Remodelling a nanobody paratope against the SH3 domain of Caskin-1

The target was the SH3 domain of rat Caskin-1, a member of a small-domain family best known for binding proline-rich peptides. The binder was a 120-residue nanobody. Structures and outcomes alike are in silico predictions, based on a model's own judgement of the interface; nothing here was measured. Residues are numbered sequentially along each chain as shown, not by an antibody scheme.

Target, Caskin-1 SH3 domain: SAALQVRATKDYCNNYDLTSLNVKAGDIITVLEQHPDGRWKGCIHDNRTGNDRVGYFPSSLGEAIVK

Starting nanobody: QVQLQESGGGLVQPGGSLRLSCAASGSIRGTILSGWYRQTPGNQRELVATISSDGYPNYADSLKGRFTISRENAENTVYLQMNSLKPEDTAIYYCKYLILRSRNLARAYWGQGTQVTVSS

In the starting model, all three CDRs met the target. In CDR1, I32 packed against the target's V54 and L33 against its L32. In CDR2, S52 hydrogen-bonded to the target's E33, D54 lay close to that same acid with a like charge, Y56 packed over E33 and Q34, and N58 hydrogen-bonded to the backbone of L32. CDR3 supplied the rest: L98 lay on D52, R103 on L18 and L105 on R53. N104 and A106 made backbone-to-backbone hydrogen bonds with V54 and D52, while R107 hydrogen-bonded to N51 and to the backbone of T49. The framework residue L47 touched A3. Each mutant below was built on the running best, which at the outset was this starting design.

The first mutant was R29S/Y56L/N104T. In CDR1, R29 had no steady contact with the target. In CDR2, Y56 packed on the target's E33 and Q34. In CDR3, N104 hydrogen-bonded to the backbone of L18 and, through its own backbone, to V54. Effect on affinity, R29S/Y56L/N104T: predicted detrimental. The starting design remained the running best. The model could not place the mutant reliably, so its contacts cannot explain the loss or divide it among the three mutations.

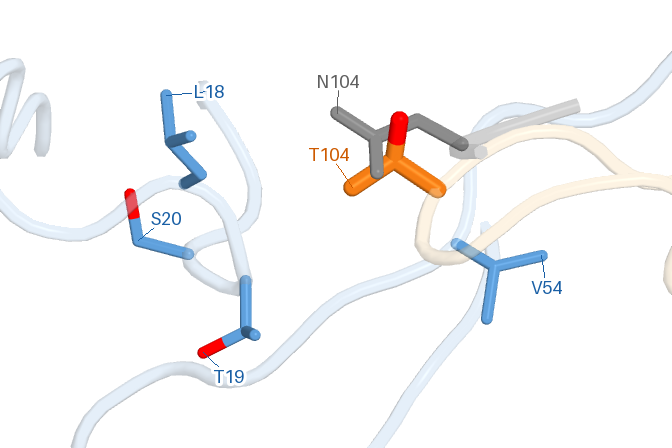
N104T in CDR3, with the old side chain in gray, the new one in orange and the target's L18, T19, S20 and V54 in blue. The close-ups each come from a single predicted structure, whose polar contacts are dashed; some don't hold up in repeat predictions, and the text doesn't count them.

Next came I32L/S52T/L100Y. I32 packed on the target's V54, S52 packed on and hydrogen-bonded to E33, and L100, in CDR3, had no steady contact. Introducing I32L/S52T/L100Y was predicted to raise binding to the target by a large margin, and the mutant became the running best. L32 now packed on both L32 and V54 of the target, T52 packed on the target's L32, and Y100 hydrogen-bonded to K41. Several CDR2 contacts disappeared: those of D54 and Y56 with E33, and that of N58 with the backbone of L32. A likely contributor was the tyrosine hydroxyl, which offers lysine a polar partner that leucine lacks, but the three mutations were not separated.

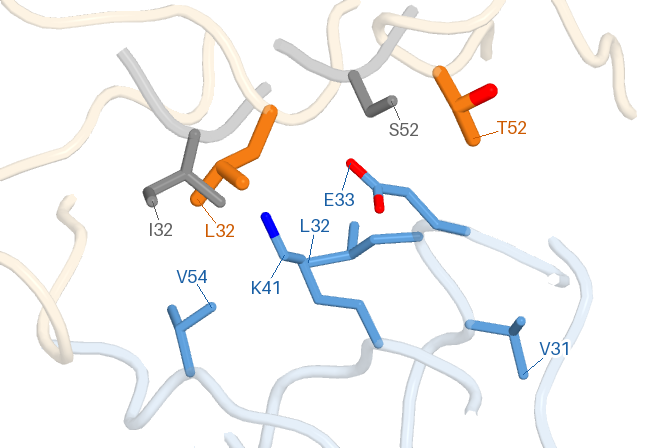
I32L and S52T beside the target's V31, L32, E33, K41 and V54.

The T52F/L98K mutant changed CDR2 and CDR3. T52 packed on the target's L32, and L98 on D52. Swapped into the running best, the T52F/L98K change was predicted to impair binding to the target severely, so it was not carried forward. F52 spread over A3, T30 and L32, while K98 formed a salt bridge with D52 and a hydrogen bond to H45. Yet the whole pose shifted, and Y100 lost K41 while L105 lost R53. Perhaps the bulkier phenylalanine, the new charge or both disturbed the fit; local contacts gained did not make up for those lost elsewhere.

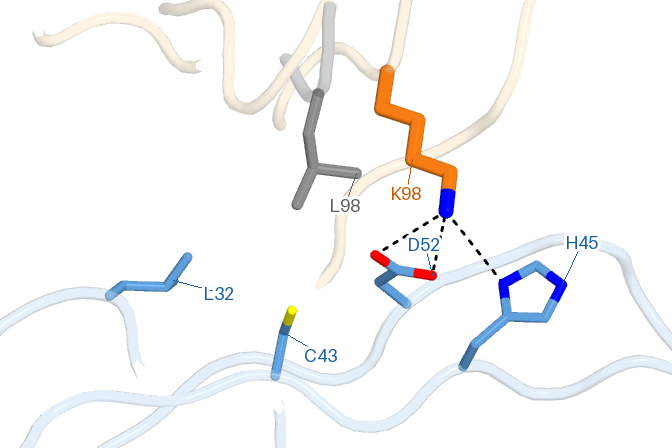
L98K beside the target's L32, C43, H45 and D52.

The next mutant was D54K/P57I, both in CDR2. D54 made only marginal contact with the target's L32 and E33, and P57 had no steady contact. Annotation for D54K/P57I: probably a better binder, by prediction. It became the running best. K54 packed on E33, and the binder's Y56 regained its packing there. The likely reason is charge: a lysine suits an acidic neighbor where an aspartate would be repelled. I57 still touched nothing steadily, so any part it played is unexplained.

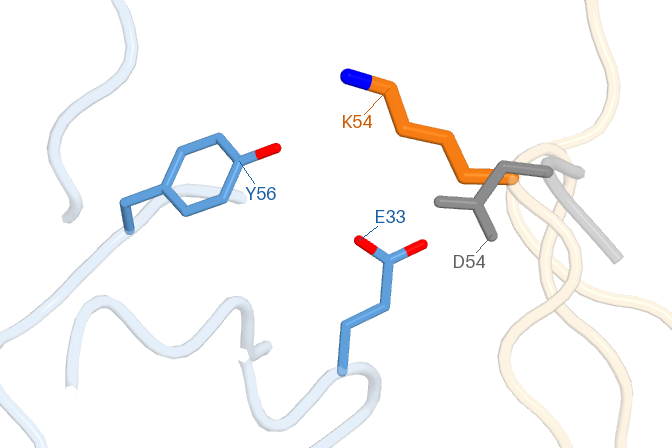
D54K beside the target's E33 and Y56, with the old binder laid onto the new pose.

L32I/R107N altered CDR1 and the end of CDR3. L32 packed on the target's L32, K41 and V54. R107 hydrogen-bonded to N51 and to the backbone of T49, and packed on G50. It would seem, from the model, that L32I/R107N leaves affinity for the target far lower, and the running best stood. I32 kept only V54, and N107 kept only its hydrogen bond to N51. Asparagine is shorter than arginine and uncharged, which probably explains the reduced reach at 107, though the share owed to each mutation is unknown.

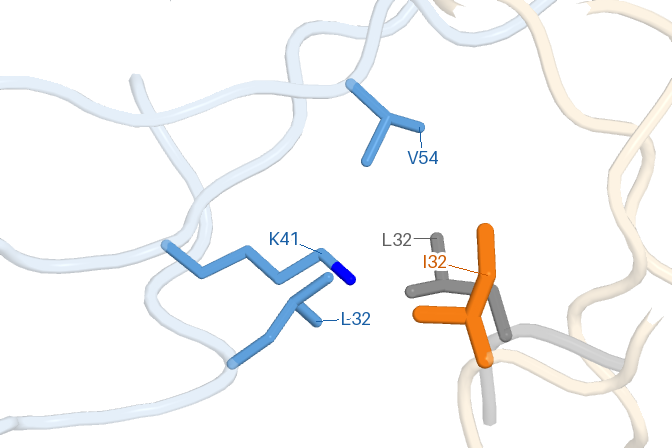
L32I beside the target's L32, K41 and V54.

In R29S/R101I/N104T, R29 had no steady contact, R101 lay at the edge of contact with the target's N51, and N104 made its backbone hydrogen bond with V54. Effect on affinity, R29S/R101I/N104T: none expected. The running best was kept. I101 packed on N51, S29 touched nothing steadily, and T104 preserved the hydrogen bond to V54. That bond belongs to the backbone, so it could plausibly survive a change of side chain.

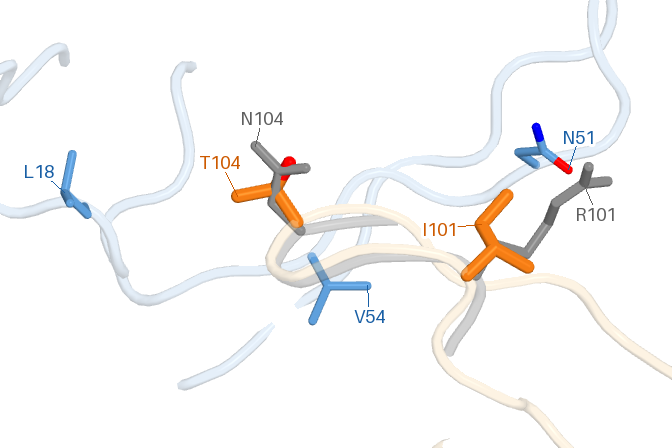
N104T and R101I beside the target's L18, N51 and V54.

L32M/Y100I changed one residue in CDR1 and one in CDR3. L32 packed on the target's L32, K41 and V54, and Y100 hydrogen-bonded to K41. Introducing L32M/Y100I was predicted to lower binding to the target, and the mutant was set aside. M32 kept L32 and V54 but not K41, and I100 made no steady contact. N58 gained packing on A3, and N104 a hydrogen bond to the backbone of V54. Isoleucine has no polar group to offer K41, a probable part of the loss.

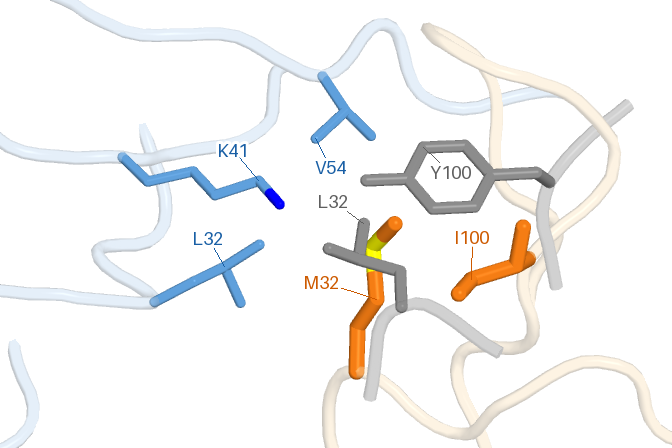
L32M and Y100I beside the target's L32, K41 and V54.

The T52R/L98Y mutant returned to positions 52 and 98. T52 packed on the target's L32 and E33 and hydrogen-bonded to E33; L98 lay lightly against C43 and D52. Swapped into the running best, the T52R/L98Y change was predicted to impair binding to the target, and it was not adopted. R52 packed on L32 and hydrogen-bonded to its backbone, but no longer engaged E33. Y98 packed on L32 and D52 and hydrogen-bonded to D52. Meanwhile the binder's L32 lost the target's L32, and Y56 lost E33. The larger side chains may have crowded their neighbors.

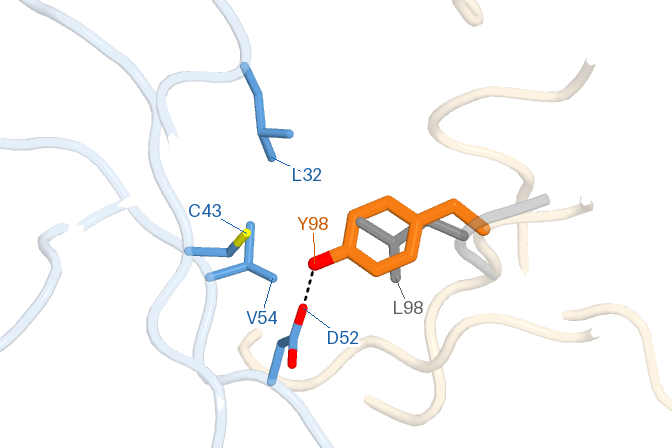
L98Y beside the target's L32, C43, D52 and V54.

L33V/T52I/L98D touched all three CDRs. L33 packed on the target's L32, T52 packed on L32 and E33 with a hydrogen bond to E33, and L98 brushed C43 and D52. Annotation for L33V/T52I/L98D: probably a much worse binder, according to the model. The running best was unchanged. No trustworthy placement emerged, so there are no new contacts to read. An aspartate at 98 would bring a negative charge towards the target's D52, a plausible source of repulsion, but the three mutations cannot be told apart.

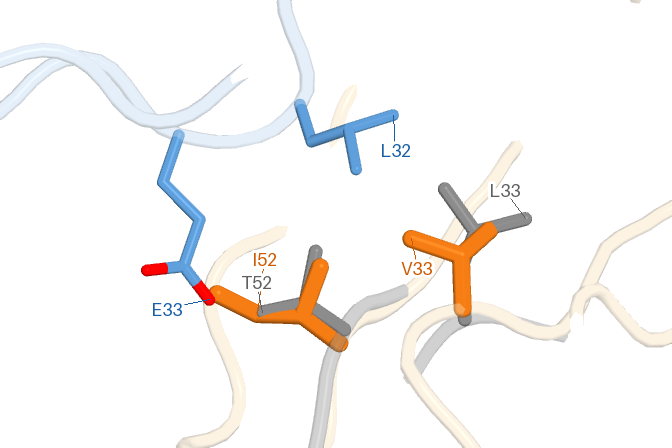
T52I and L33V beside the target's L32 and E33, with the variant laid onto the earlier design's pose.

Y56L/N58D lay entirely in CDR2. Y56 packed on the target's E33 and H35 and hydrogen-bonded to H35, while N58 packed on L4. It would seem, by prediction, that Y56L/N58D leaves affinity for the target higher, and the mutant became the running best. L56 packed on L4 and Q34, D58 stayed on L4, and T52 gained a hydrogen bond to the backbone of L32. Leucine at 56 probably suits the greasy side chain of L4. The contacts do not show what the new charge at 58 contributed.

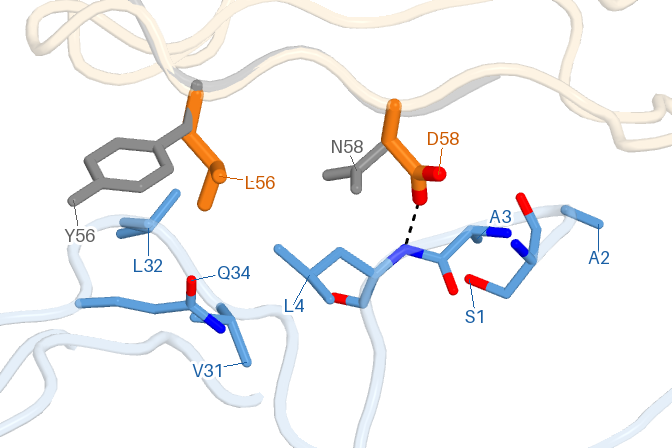
Y56L and N58D beside the target's S1, A2, A3, L4, V31, L32 and Q34, with the old binder laid onto the new pose.

N104T/L105V changed two neighbors in CDR3. N104 made its backbone hydrogen bond with the target's V54, and L105 packed on R53. Effect on affinity, N104T/L105V: none expected. The running best was retained. T104 kept the bond to V54, and V105 packed on N51 instead of R53. Valine is smaller than leucine but still hydrophobic, which may be why the exchange was tolerated.

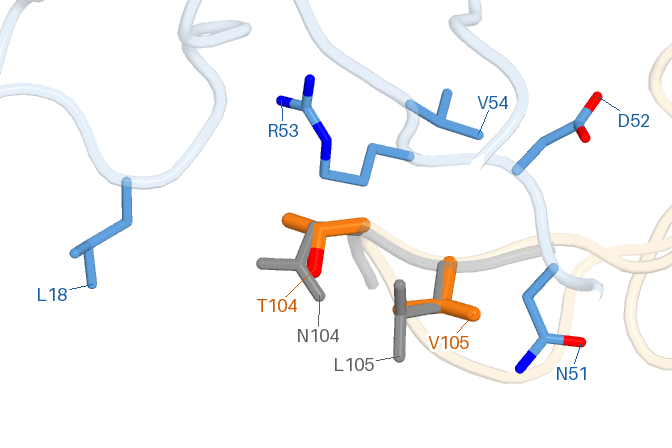
N104T and L105V beside the target's L18, N51, D52, R53 and V54.

L33D/L105F paired a CDR1 mutation with one in CDR3. L33 packed on the target's L32, and L105 on R53. Introducing L33D/L105F was predicted to lower binding to the target greatly, and the mutant was dropped. Its pose was too uncertain to give contacts. A charged aspartate is a poor match for the hydrophobic L32, which may have mattered, but the effect of phenylalanine was not isolated.

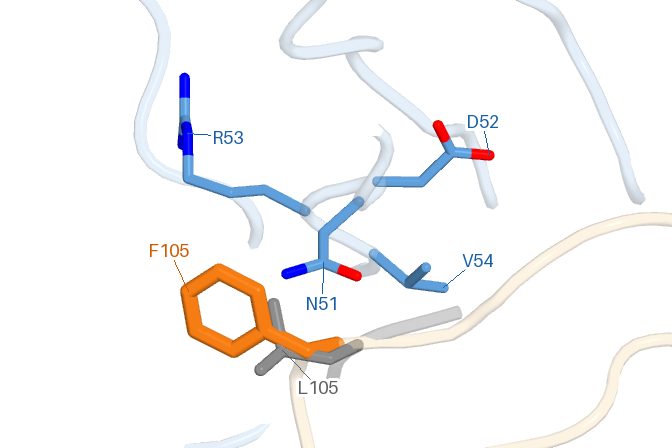
L105F beside the target's N51, D52, R53 and V54.

In L32I/D58N, L32 packed on the target's L32 and V54, and D58 on L4. Swapped into the running best, the L32I/D58N change was predicted to impair binding to the target, so the running best stood. I32 held L32 but lost V54, while N58 still packed on L4. Isoleucine's different shape may fit this spot less well. Removing the charge at 58 may also have cost something, though the contacts there looked the same.

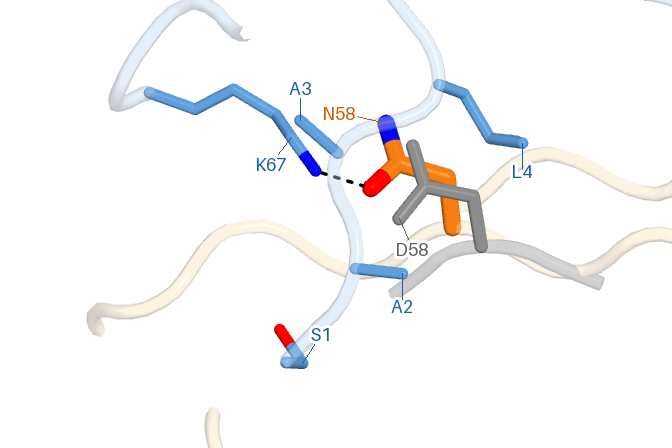
D58N beside the target's S1, A2, A3, L4 and K67.

K54R/L98R put an arginine in CDR2 and another in CDR3. K54 packed on the target's E33, and L98 on D52. Annotation for K54R/L98R: probably a much worse binder, as modelled. It was not carried forward. Both arginines formed salt bridges, R54 with E33 and R98 with D52. However, L33 lost L32, and both L56 and D58 lost L4. The new ion pairs apparently came at the expense of hydrophobic packing.

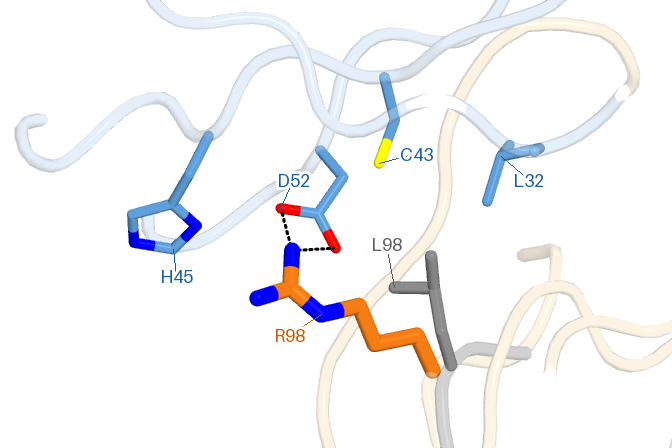
L98R beside the target's L32, C43, H45 and D52.

L33R/R101I/N104T changed CDR1 once and CDR3 twice. L33 packed on the target's L32, R101 scarcely met N51, and N104 made its backbone hydrogen bond with V54. It would seem, from the prediction, that L33R/R101I/N104T leaves affinity for the target about where it was. The running best was kept. R33 packed on T30 and L32, I101 remained marginal, and T104 held V54. The long, partly hydrophobic side chain of arginine can plausibly cover L32 as leucine did.

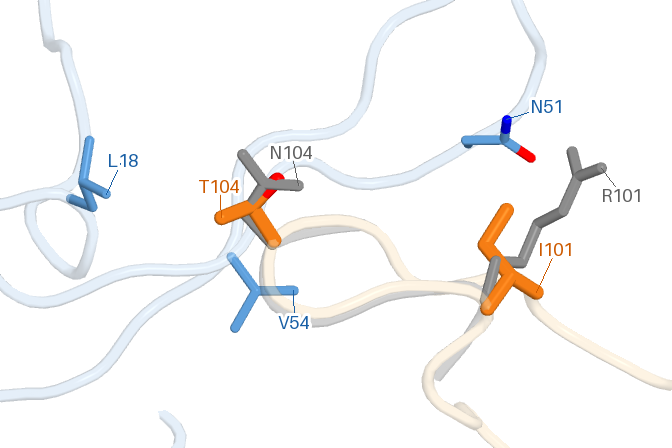
N104T and R101I beside the target's L18, N51 and V54.

L98N/N104V lay within CDR3. L98 packed on the target's D52, and N104 made its backbone hydrogen bond with V54. Effect on affinity, L98N/N104V: predicted strongly detrimental. The mutant was rejected. N98 and V104 made only faint contacts, the hydrogen bond to V54 was gone, and the binder's L32 no longer packed on V54. Asparagine is smaller and more polar than leucine, so weaker packing at 98 is a likely factor, alongside the lost bond at 104.

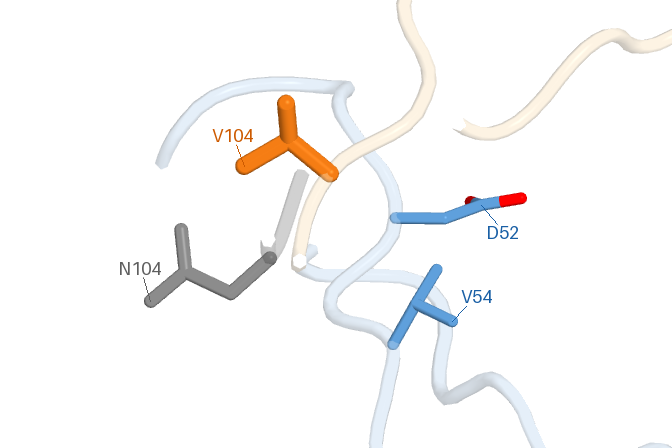
N104V beside the target's D52 and V54.

The overall best was therefore the Y56L/N58D mutant, which also carried I32L, S52T, L100Y, D54K and P57I. It was predicted to bind far better than the starting design.

Final nanobody: QVQLQESGGGLVQPGGSLRLSCAASGSIRGTLLSGWYRQTPGNQRELVATITSKGLIDYADSLKGRFTISRENAENTVYLQMNSLKPEDTAIYYCKYLIYRSRNLARAYWGQGTQVTVSS

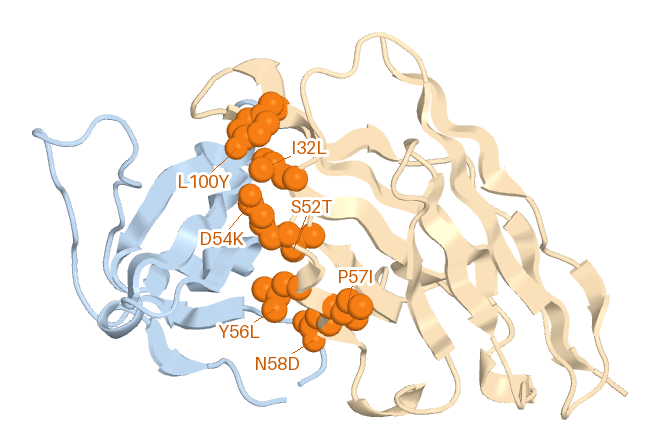
The whole final complex, with the target in pale blue, the binder in pale orange and the side chains that differ from the start as orange spheres.

What this target wants, as far as the predictions go, is a hydrophobic center with well-chosen polar contacts around it. At binder position 32, leucine is favored against the target's L32 and V54: isoleucine and methionine appeared only in losing mutants, though always with other mutations. Position 33 needs cover for the target's L32, which leucine gives and arginine seems able to give; aspartate and valine fell in mutants predicted to be much worse.

In CDR2, the predictions favor a small threonine at 52, since phenylalanine, arginine and isoleucine all appeared in losing mutants, each alongside a change at 98. Lysine at 54 suits the target's acidic E33. Leucine at 56 and aspartate at 58, which won together, sit well by L4. Y56L had also been part of a losing mutant in the starting background, so its value may depend on its surroundings.

In CDR3, leucine is the safest choice at 98. Lysine, arginine, tyrosine, aspartate and asparagine all accompanied losses, even when they gained a salt bridge or hydrogen bond with D52. Tyrosine at 100 offers K41 a polar partner, and arginine at 107 reaches N51 and the backbone of T49. Position 104 tolerates threonine in the improved backgrounds, where its backbone bond to V54 persisted; valine coincided with the loss of that bond. Position 105 appears to accept leucine or valine, while phenylalanine is doubtful, and isoleucine at 101 seems neutral.

Above all, the predictions advise against buying a new charged contact at the price of the packing around it. Because the mutations were nearly always tested in company, these preferences are best treated as hypotheses for single-mutation tests, and whether any of these designs truly binds remains unknown.